# Reading an antibody interface on a lipid-transfer protein, swap by swap

The target, a non-specific lipid-transfer protein from Papaveroideae (possibly one domain of it): MAAPPSCNTVLNDLSPCLSYLSDKDPINLSTSCCHGIKELDKVVLEKKDRVTVCECIKSVLPEIGTIDNSRVQILLTKCGTKHKFLPRISSNMNCTK

The starting antibody Fv, heavy chain (HC) then light chain (LC), each numbered sequentially: VH: QVQLVQSGAEVKKPGASVKVSCKASGYTFTRFNMHWVRQAPGQGLEYMGWIDPENGNTNYAQKFQGRVTMTRDTSISTVYMEVRRLRSDDTAVYYCATELLTLSVWGQGTLVTVSS VL: DIVMTQSPSSLSASVGDRVTITCRASQNIRAYVHWYQHEPGKAPKLLIYAASGLYGGVTSRFSGSGSGTDFTLTISTLQPEDFATYYCLQNYGSIFTFGGGTKVDIK

Predicted starting complex, target first:
């Protein structure tokens, strides 16, 4: 049984994307962001992995501020992932749903 | 609120050891690596290494291999960093920092003075 | 270890100036560079993460750019509180490394 990814792995892979997700100005998705998304996609295989990703993001929200959820959906589509492993992101989100 | 609180300043003689503590609060302690960084007087920031609090695994920068030991006590959300065989050039402020978003939250620093 | 070569090592500037500080990595590190402000007697303060992300609560006078090996921190309009030492940090490798620092002094 593979263990869920660590929060260090999750947040390191996502960190090049966080400026895009939190920035209200137009910014192109970086190749480093999509690279991180694709690496994370490889290790998020089950619900427990998605719960872990959600909890890791929730932990860092106080440090990065407000996330634009319309950009979360655009991110996954533009980086070419087939399954949705990123939740709607808010400070009170429930990671078990 | 994520907070790291370090133990107080220490004065040591050459050849002694020092153990600095870092108590974490406001986040899930075991899910994020803890890092140590020091700054000697008049010098830049110097990275020392990290510990994974979940399993106790460590990785030290080459300069510190063999002289530094990092440990943790998960029951009190505390990481310890020990430098052995102290020299005068180990005089520095020692910081712990979380890896929440890179090294985003830092302890207040602990001055360790090594003098004869 | 990945070497971060930071330049200049020091500079003098006036309030209102635009300041540019660079770091070059010894290998491709994608966007895994972060910028810190450090004042004596205080802990380092994260300004920019992952090359260009503005850390929460940091003034937008600070910006970052670059990818691969060459990275830049820019202060658009220097303020009195910005006189400090600045460091880049890479976390691409299993061991992190800092650049040598850039001290920004009042002219």
């Amino acid at each position: 049984m593979a263990a869920p990814p660590s929060c260090n792995t999750v947040l390191n892979d996502l960190s090049p994307c966080l400026s895009y997700l939190s920035d209200k100005d137009p910014i192109n998705l970086s190749t480093s962001c999509c690279h991180g998304i694709k690496e994370l996609d490889k290790v998020v295989l089950e619900k427990k992995d998605r719960v872990t990703v959600c909890e890791c993001i929730k932990s860092v929200l106080p440090e990065i501020g407000t996330i634009d959820n319309s950009r979360v959906q655009i991110l996954l589509t533009k980086c070419g992932t087939k399954h949705k492993f990123l939740p709607r992101i808010s400070s009170n989100m429930n990671c078990t749903k | 609120q994520v907070q790291l609180v370090q133990s107080g300043a220490e004065v040591k003689k050459p050849g002694a050891s020092v153990k600095v503590s870092c108590k974490a609060s406001g986040y899930t302690f075991t899910r994020f690596n803890m890092h140590w960084v020091r700054q000697a007087p008049g010098q830049g920031l110097e990275y020392m290494g990290w510990i994974d609090p979940e399993n106790g695994n460590t990785n030290y920068a080459q300069k510190f291999q063999g002289r530094v030991t990092m440990t943790r006590d998960t029951s009190i959300s505390t990481v310890y960093m020990e430098v052995r065989r102290l020299r005068s050039d180990d005089t520095a402020v020692y910081y712990c920092a979380t890896e929440l978003l890179t090294l985003s939250v830092w302890g207040q620093g602990t001055l360790v003075t090594v003098s004869s | 270890d990945i070497v971060m070569t930071q330049s200049p090592s020091s500079l003098s500037a006036s309030v209102g100036d635009r300041v540019t500080i660079t770091c070059r990595a010894s290998q491709n590190i994608r966007a895994y560079v972060h910028w810190y402000q450090h004042e004596p007697g205080k802990a380092p303060k994260l300004l920019i993460y992952a090359a260009s992300g503005l850390y929460g609560g940091v003034t937008s006078r600070f910006s970052g750019s670059g990818s691969g090996t060459d990275f830049t921190l820019t202060i658009s309009t220097l303020q009195p509180e910005d006189f400090a030492t600045y460091y880049c940090l890479q976390n691409y490798g299993s061991i992190f490394t800092f650049g040598g620092g850039t001290k920004v002094d009042i002219k």

## The site and the starting contacts

Proteins of this family are small, helical and held together by disulfides. The antibody sat mostly on helical residues of the target, with Ile27 and Gly65 contributed by loops. The surface was mixed: greasy patches around Leu11, Leu18 and Ile64, polar spots at Asn8, Asn12, Ser19 and His35, and acids at Asp13, Glu55 and Glu63.

In the starting model, HC Phe32 lay against target Cys7, Leu11 and Ser59, while HC Asn33 and HC Glu99 served Asn8 and Asn12. On the other chain, LC Arg30 hydrogen-bonded to His35, LC Tyr49 covered Leu18 and Ile64, and LC Tyr55 lay on Glu63.

Nobody has measured any of this: the structures and the binding outcomes below are all computed predictions.

## CDR-H3, CDR-L2 and CDR-L1 around Asn12, Ser19 and Pro16

The first design put aspartate in place of HC Glu99, in CDR-H3. The glutamate rested on target Asn8 and hydrogen-bonded to Asn12. Predicted binding was far weaker, so the parent sequence stayed as it was. Asp99 kept only a marginal contact with Asn8 and lost the bond to Asn12. The charge was unchanged, so the likely problem was reach: aspartate is one carbon shorter.

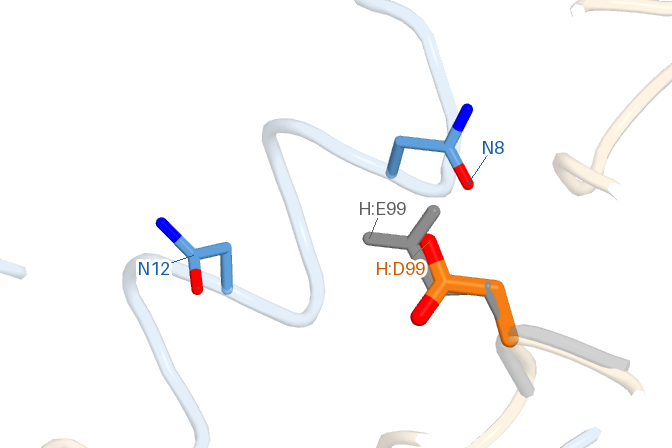
HC Glu99 to aspartate, with target Asn8 and Asn12; the old side chain is gray, the new one orange and the target's residues blue. Throughout, dashed lines are the polar contacts of just the one model drawn; the text counts only contacts that most of the models share.

Next came aspartate in place of LC Ser52, in CDR-L2, where the serine made only slight contact with target Ser19. Predicted binding was stronger, and Asp52 was carried forward into the parent sequence. It hydrogen-bonded to Ser19 and rested against Ile27. Probably the carboxylate gave Ser19 a better polar partner, although a salt bridge between HC Arg31 and target Glu55 also appeared in this model and may have shared in the gain.

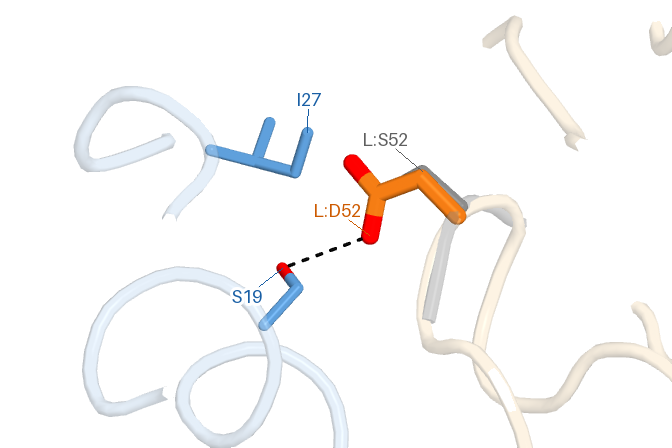
LC Ser52 to aspartate, with target Ser19 and Ile27.

The following design had aspartate in place of LC Ala31, a small CDR-L1 residue resting on target Pro16. Predicted binding was far weaker, and the swap was dropped. Asp31 still touched Pro16, and it added contact with Ser32 and a hydrogen bond to Ser30. Those extra contacts evidently did not pay. A plausible reason is that a larger, charged group suited the spot beside a proline less well than a compact methyl.

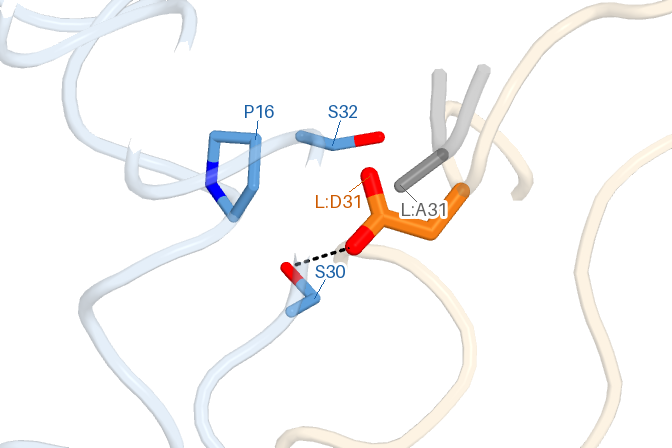
LC Ala31 to aspartate, with target Pro16, Ser30 and Ser32.

## CDR-H1 over Cys7, Glu55 and Ser59

Threonine in place of HC Arg31 was tried next. In the parent sequence this arginine lay over target Cys7 and formed the salt bridge with Glu55. Predicted binding was weaker, so Arg31 stayed. Thr31 kept the Cys7 contact but had nothing for Glu55, and LC Tyr32 moved into contact with Asn12. Losing a positive charge beside an acid is the simplest explanation.

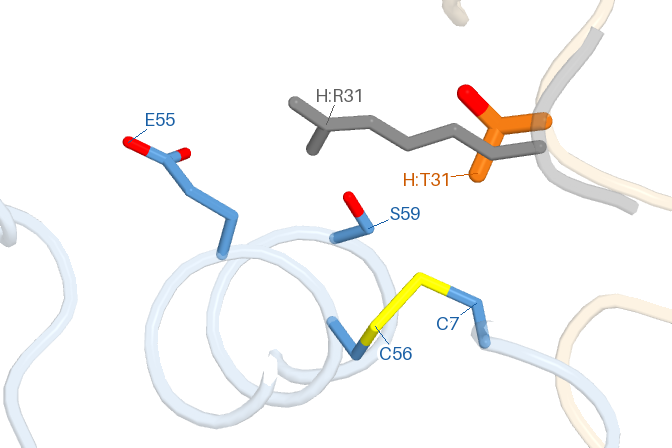
HC Arg31 to threonine, with target Cys7, Glu55, Cys56 and Ser59.

A triple design then put arginine in place of HC Asn33, serine in place of LC Tyr32 and glutamate in place of LC Asp52. Asn33 contacted target Asn8 and bonded to it through its own backbone. Tyr32 lay on Pro16 and hydrogen-bonded to the backbone of Asn12, and Asp52 held Ser19 and Ile27. Predicted binding was about the same, and the parent sequence was kept. Arg33 still covered Asn8 but without the hydrogen bond, Ser32 had no lasting contact, and Glu52 only grazed Ser19 and Ser30. LC Tyr55 also lost a hydrogen bond to Glu63. The contacts do not explain why so many losses cost so little, and the three swaps cannot be separated.

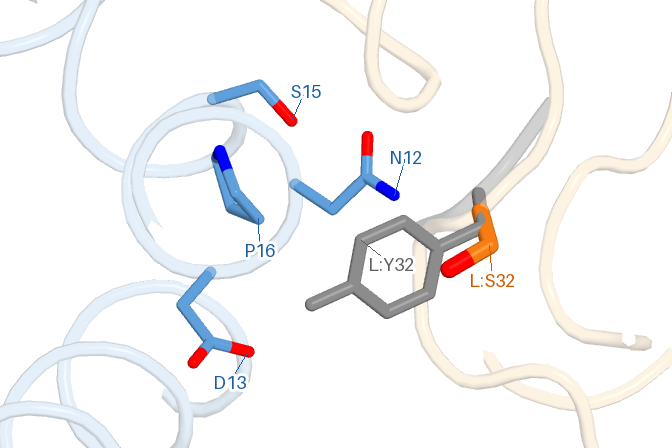
LC Tyr32 to serine, with target Asn12, Asp13, Ser15 and Pro16.

After that, tryptophan went in place of HC Phe32, the ring set against target Cys7, Leu11 and Ser59. Predicted binding was weaker, so the phenylalanine remained. Trp32 kept all three contacts and added Cys56 and Val60. Meanwhile, HC Arg31 no longer lay against Glu55, and LC Tyr55 lost its hydrogen bond to Glu63. The bulkier ring may have disturbed its surroundings by more than its added contact was worth.

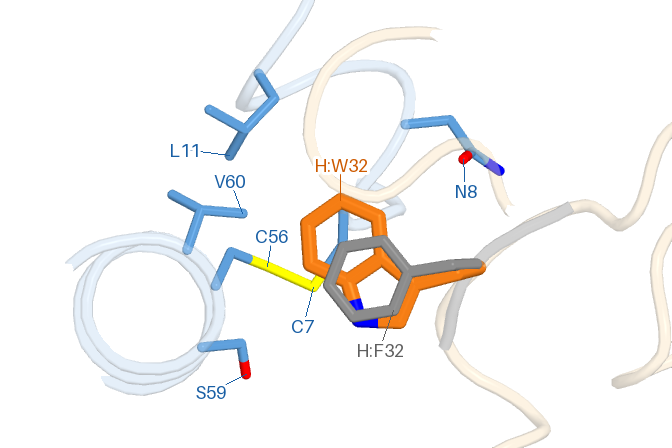
HC Phe32 to tryptophan, with target Cys7, Asn8, Leu11, Cys56, Ser59 and Val60.

## The CDR-L2 turn, with Tyr32 and Leu101 beside it

The next design carried glutamine in place of LC Gly53, which came only slightly near target Ser19. Predicted binding was far weaker, and Gly53 was retained. Gln53 hydrogen-bonded to both the side chain and the backbone of Ser19. In exchange, LC Asp52 lost its bond to Ser19, LC Gly56 lost its backbone pairing with Glu63, and HC Arg31 lost its salt bridge with Glu55. It seems that a long side chain here competed with the neighboring Asp52 for the same serine.

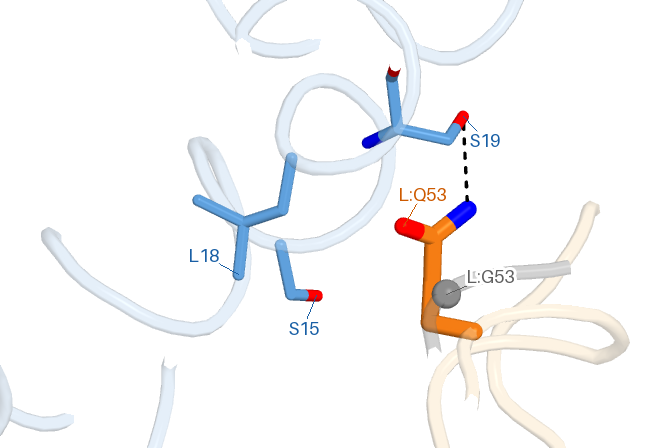
LC Gly53 to glutamine, with target Ser15, Leu18 and Ser19.

Another triple followed: proline in place of HC Leu101, phenylalanine in place of LC Tyr32 and asparagine in place of LC Gly56. Leu101 covered target Ile64, Tyr32 touched Pro16 and bonded to the Asn12 backbone, and Gly56 paired backbone to backbone with Glu63. Predicted binding was far weaker, and none of the three was kept. Pro101 still met Ile64, and Phe32 touched Asn12 and Pro16 but, lacking the hydroxyl, made no hydrogen bond. Asn56 shifted to Ile64 and Gly65, giving up the Glu63 pairing. HC Arg31 also lost Glu55, and HC Glu99 lost its backbone bond to Asn8. Which swap did the damage is unknown.

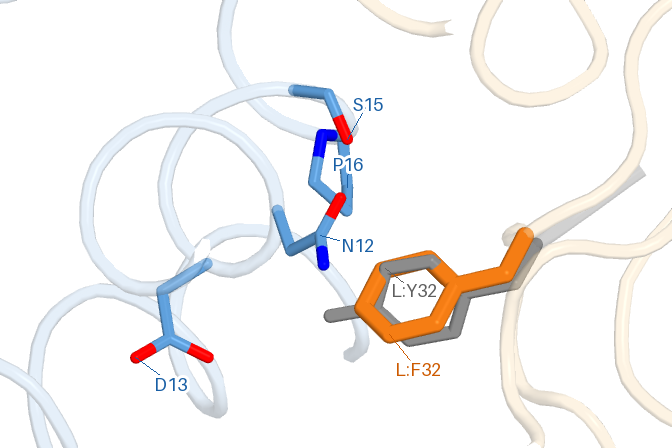
LC Tyr32 to phenylalanine, with target Asn12, Asp13, Ser15 and Pro16.

## CDR-H3 and CDR-L1 across Asn8, Glu63 and His35

This design had tyrosine in place of HC Glu99, lysine in place of HC Leu100 and serine in place of LC Arg30. Glu99 hydrogen-bonded to target Asn8 through both backbone and side chain, Leu100 only skimmed Leu11, Val60 and Glu63, and Arg30 bonded to His35. Predicted binding was far weaker, and the parent sequence did not change. The model gave no trustworthy placement, so there were no new contacts to read. Two well-used polar side chains went at once, which may be reason enough, but the lysine cannot be judged separately.

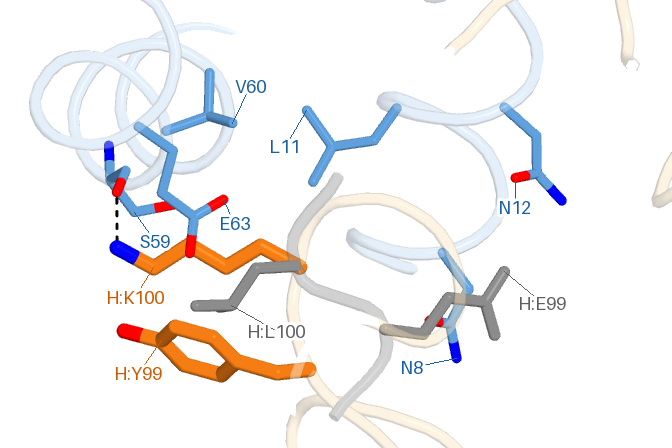
HC Glu99 to tyrosine and HC Leu100 to lysine, with target Asn8, Leu11, Asn12, Ser59, Val60 and Glu63.

## Arg31 and the light-chain tyrosines

Valine in place of HC Arg31, proline in place of LC Tyr32 and arginine in place of LC Tyr49 came together. Arg31 held target Cys7 and Glu55, Tyr32 held Pro16 and the Asn12 backbone, and Tyr49 covered Leu18. Predicted binding was far weaker, and all three swaps were discarded. Again the complex could not be placed reliably, so contacts cannot show which swap mattered. Loss of the charge facing Glu55 is one candidate.

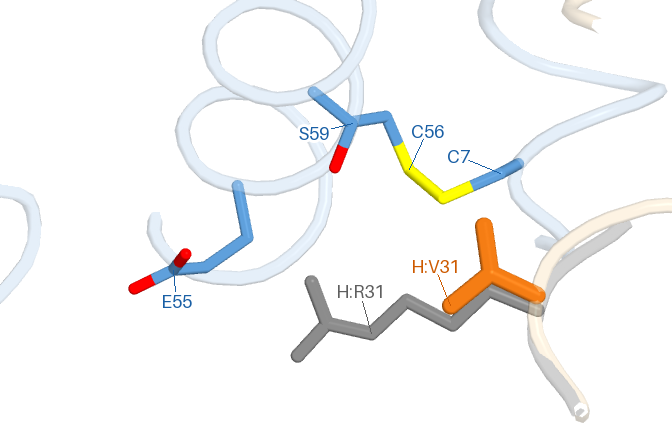
HC Arg31 to valine, laid onto the earlier design's pose, with target Cys7, Glu55, Cys56 and Ser59.

A related design put isoleucine in place of HC Arg31, LC Tyr49 and LC Asp52, the last of these being the residue that held target Ser19 and Ile27. Predicted binding was far weaker, and the parent sequence stood. Ile31 kept Cys7 but not Glu55, Ile49 still covered Leu18, and Ile52 touched Ser19 and Ile27 without a hydrogen bond. HC Glu99 also lost its bonds to Asn8. Trading charged and polar groups for purely greasy ones probably left polar target residues unsatisfied, though no single swap can be blamed.

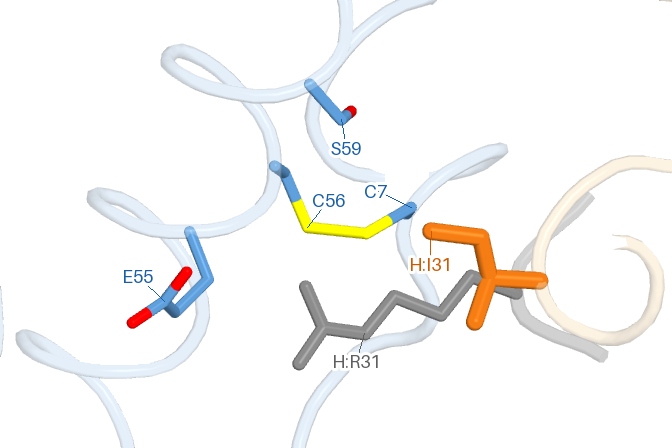
HC Arg31 to isoleucine, with target Cys7, Glu55, Cys56 and Ser59.

## The small pocket at Ser15, and its neighbors

Aspartate in place of LC Ala50, in CDR-L2, was a single swap. The alanine sat snugly on target Ser15. Predicted binding was far weaker, so Ala50 stayed. No dependable pose came out, hence no new contacts. A bigger, charged group where a small neutral one had fitted is the likely culprit.

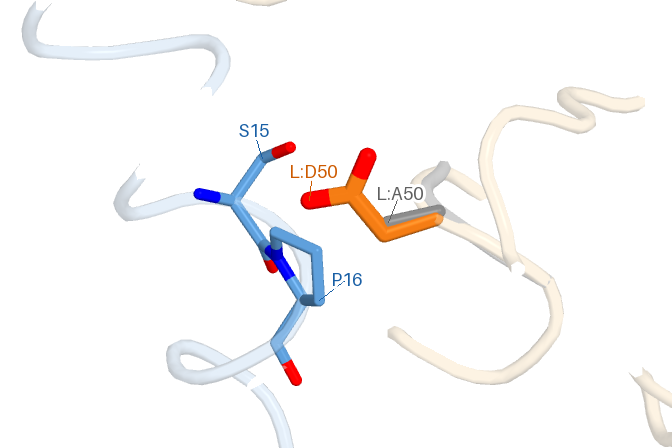
LC Ala50 to aspartate, laid onto the earlier design's pose, with target Ser15 and Pro16.

The next triple placed asparagine for HC Ser104, tryptophan for LC Tyr32 and alanine for LC Tyr49. Ser104 was only lightly in contact with target Glu63, Tyr32 met Pro16 and the Asn12 backbone, and Tyr49 lay on Leu18. Predicted binding was far weaker, and nothing was carried forward. The model was too uncertain to show contacts. Alanine would have removed most of the surface over Leu18, but the effects cannot be divided.

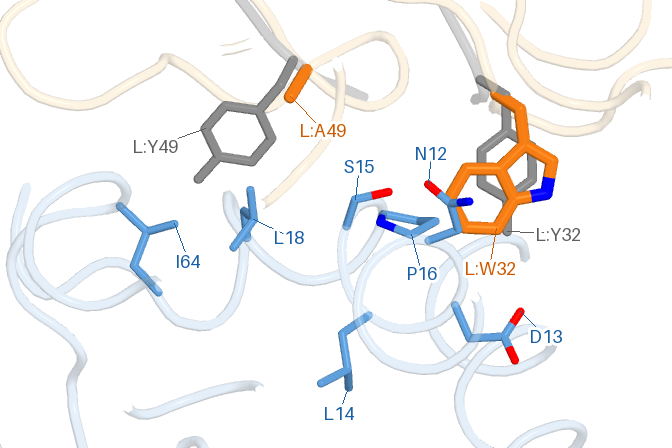
LC Tyr32 to tryptophan and LC Tyr49 to alanine, with target Asn12, Asp13, Leu14, Ser15, Pro16, Leu18 and Ile64.

## Charged side chains facing Asp13 and Glu63

Here arginine replaced HC Leu100, arginine replaced LC Tyr32 and glutamate replaced LC Gly56. Leu100 brushed target Leu11, Val60 and Glu63, Tyr32 held Pro16 and the Asn12 backbone, and Gly56 paired with the Glu63 backbone. Predicted binding was stronger, and all three swaps entered the parent sequence. Arg100 formed a salt bridge with Glu63 and hydrogen-bonded to the backbone of Ser59. Arg32 touched Asn12 and formed a salt bridge with Asp13, while Glu56 lay along Glu63 and Gly65. HC Leu101 gained Leu18 and Glu63, though the Arg31 bridge to Glu55 disappeared. Two arginines meeting two acids is a sensible reading, but the share of each swap, Glu56 included, is unresolved.

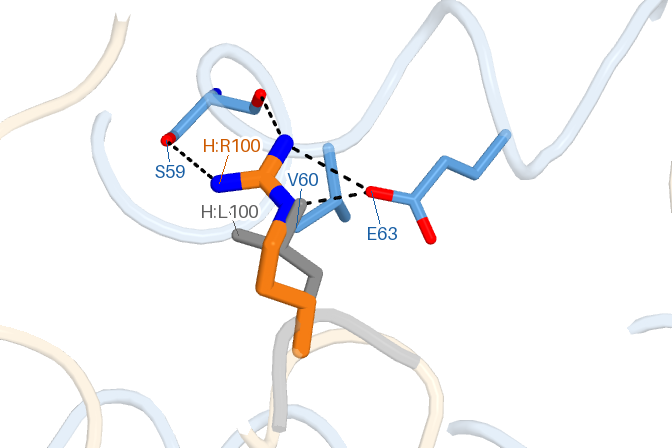
HC Leu100 to arginine, with target Ser59, Val60 and Glu63.

Tryptophan in place of LC Tyr55 was tested on this new parent sequence, where the tyrosine covered target Glu63 and hydrogen-bonded to it. Predicted binding was far weaker, so Tyr55 remained. Trp55 still lay on Glu63 but made no hydrogen bond, and HC Ser104 lost its own bond to the same acid. Tryptophan is larger and lacks tyrosine's hydroxyl, which probably accounts for much of the drop.

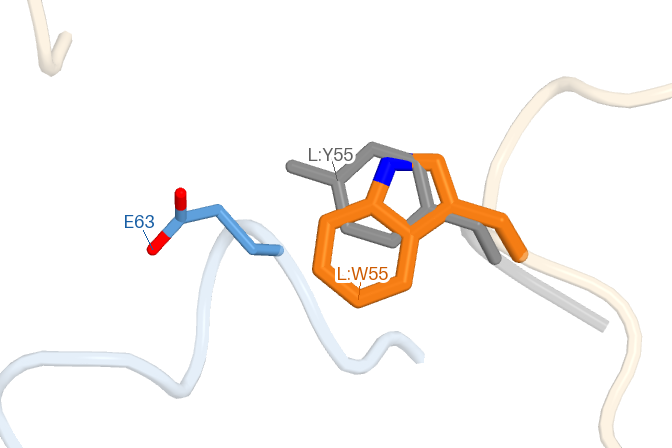
LC Tyr55 to tryptophan, with target Glu63.

## The edges: Tyr27, Ala31 and the Gly53–Glu56 turn

Asparagine in place of HC Tyr27 was next, at a CDR-H1 position just grazing target Ser59. Predicted binding was about the same, and Tyr27 was kept. Asn27 had no steady contact at all, which fits a residue that had contributed little to begin with.

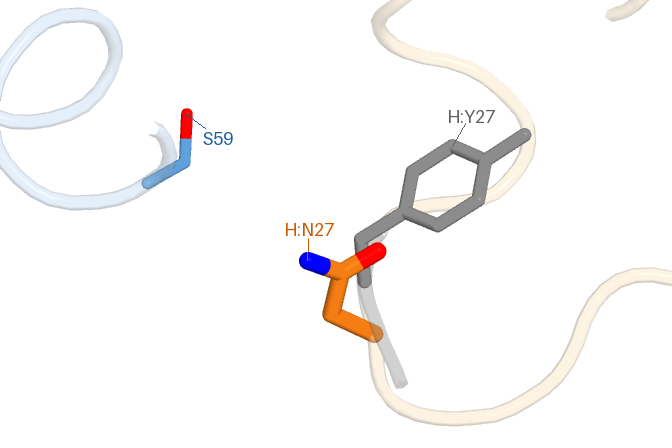
HC Tyr27 to asparagine, with target Ser59.

Isoleucine in place of LC Ala31 returned to the spot beside target Pro16 and Ser32, which the alanine touched lightly. Predicted binding was weaker, and the alanine stayed. Ile31 made fuller contact with Pro16, yet LC Ala50 lost Pro16 and LC Asp52 lost both Ser19 and Ile27. Since this side chain was uncharged, size alone may be a burden here.

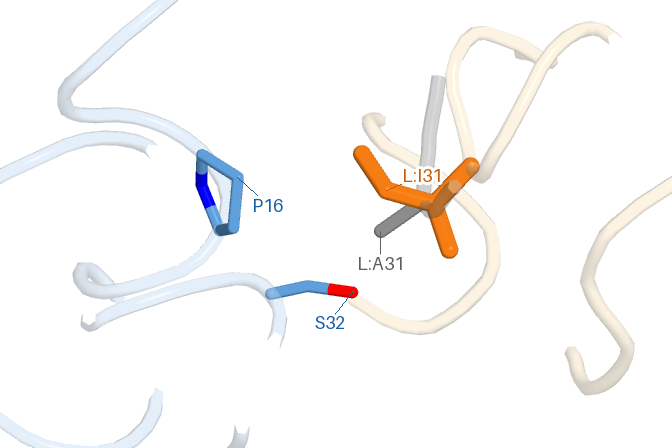
LC Ala31 to isoleucine, with target Pro16 and Ser32.

The last design combined glutamate for LC Ala31, serine for LC Gly53 and glycine for LC Glu56. Ala31 lightly touched target Pro16 and Ser32, Gly53 came near Ser19, and Glu56 lay on Glu63 and Gly65. Predicted binding was far weaker, and the parent sequence was left alone. Glu31 gained a hydrogen bond to Ser32, Ser53 only skimmed Ser15 and Ser19, and Gly56 recovered the backbone pairing with Glu63. HC Leu101 lost Leu18, and LC Asp52 lost Ile27. Bulk and charge at position 31 are again suspects, without proof.

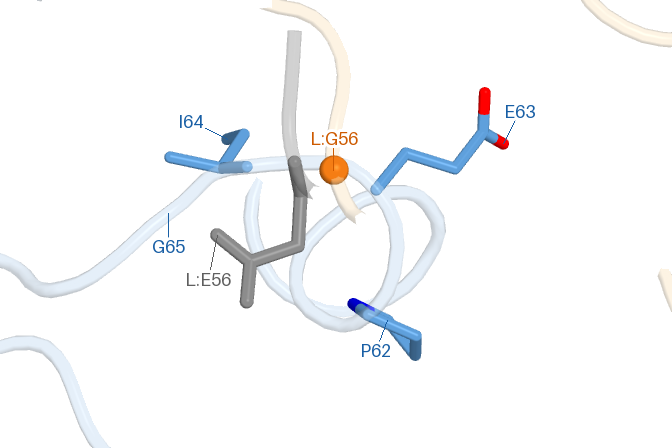
LC Glu56 to glycine, with target Pro62, Glu63, Ile64 and Gly65.

The best design overall was therefore the parent sequence carrying HC Arg100, LC Arg32, LC Asp52 and LC Glu56, with predicted binding far stronger than the start: VH: QVQLVQSGAEVKKPGASVKVSCKASGYTFTRFNMHWVRQAPGQGLEYMGWIDPENGNTNYAQKFQGRVTMTRDTSISTVYMEVRRLRSDDTAVYYCATERLTLSVWGQGTLVTVSS VL: DIVMTQSPSSLSASVGDRVTITCRASQNIRARVHWYQHEPGKAPKLLIYAADGLYEGVTSRFSGSGSGTDFTLTISTLQPEDFATYYCLQNYGSIFTFGGGTKVDIK

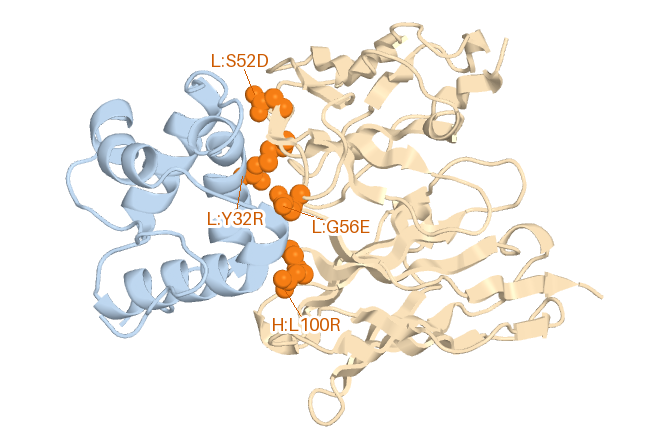
The whole final complex, target pale blue and binder pale orange, with the side chains that differ from the start as orange spheres.

## What this target wants from a binder

The predictions favored charge matched to the target's acids and polar groups sized to its polar spots. At HC 99 they favored glutamate, whose length suited Asn8 and Asn12; shortening it alone was costly. At LC 52 they favored aspartate for Ser19, while glutamate and isoleucine there, tested only in combinations, brought no gain. Arginine at HC 100 and LC 32, facing Glu63 and Asp13, came with a clear gain, but as a set with LC Glu56.

Aromatic rings of the right size mattered too: phenylalanine at HC 32 and tyrosine at LC 55 were both preferred to tryptophan. Alanine was favored at LC 31 and LC 50, and glycine at LC 53, where larger side chains went with weaker predicted binding, even when they added contacts. Arginine at HC 31 was better than threonine, although its salt bridge with Glu55 was absent from the best model, so its role there is less certain. HC Tyr27 looked free to vary.

The thing to avoid, on these predictions, was judging a swap by its own new contacts. Several that gained a hydrogen bond or more surface disturbed neighbors and came out weaker.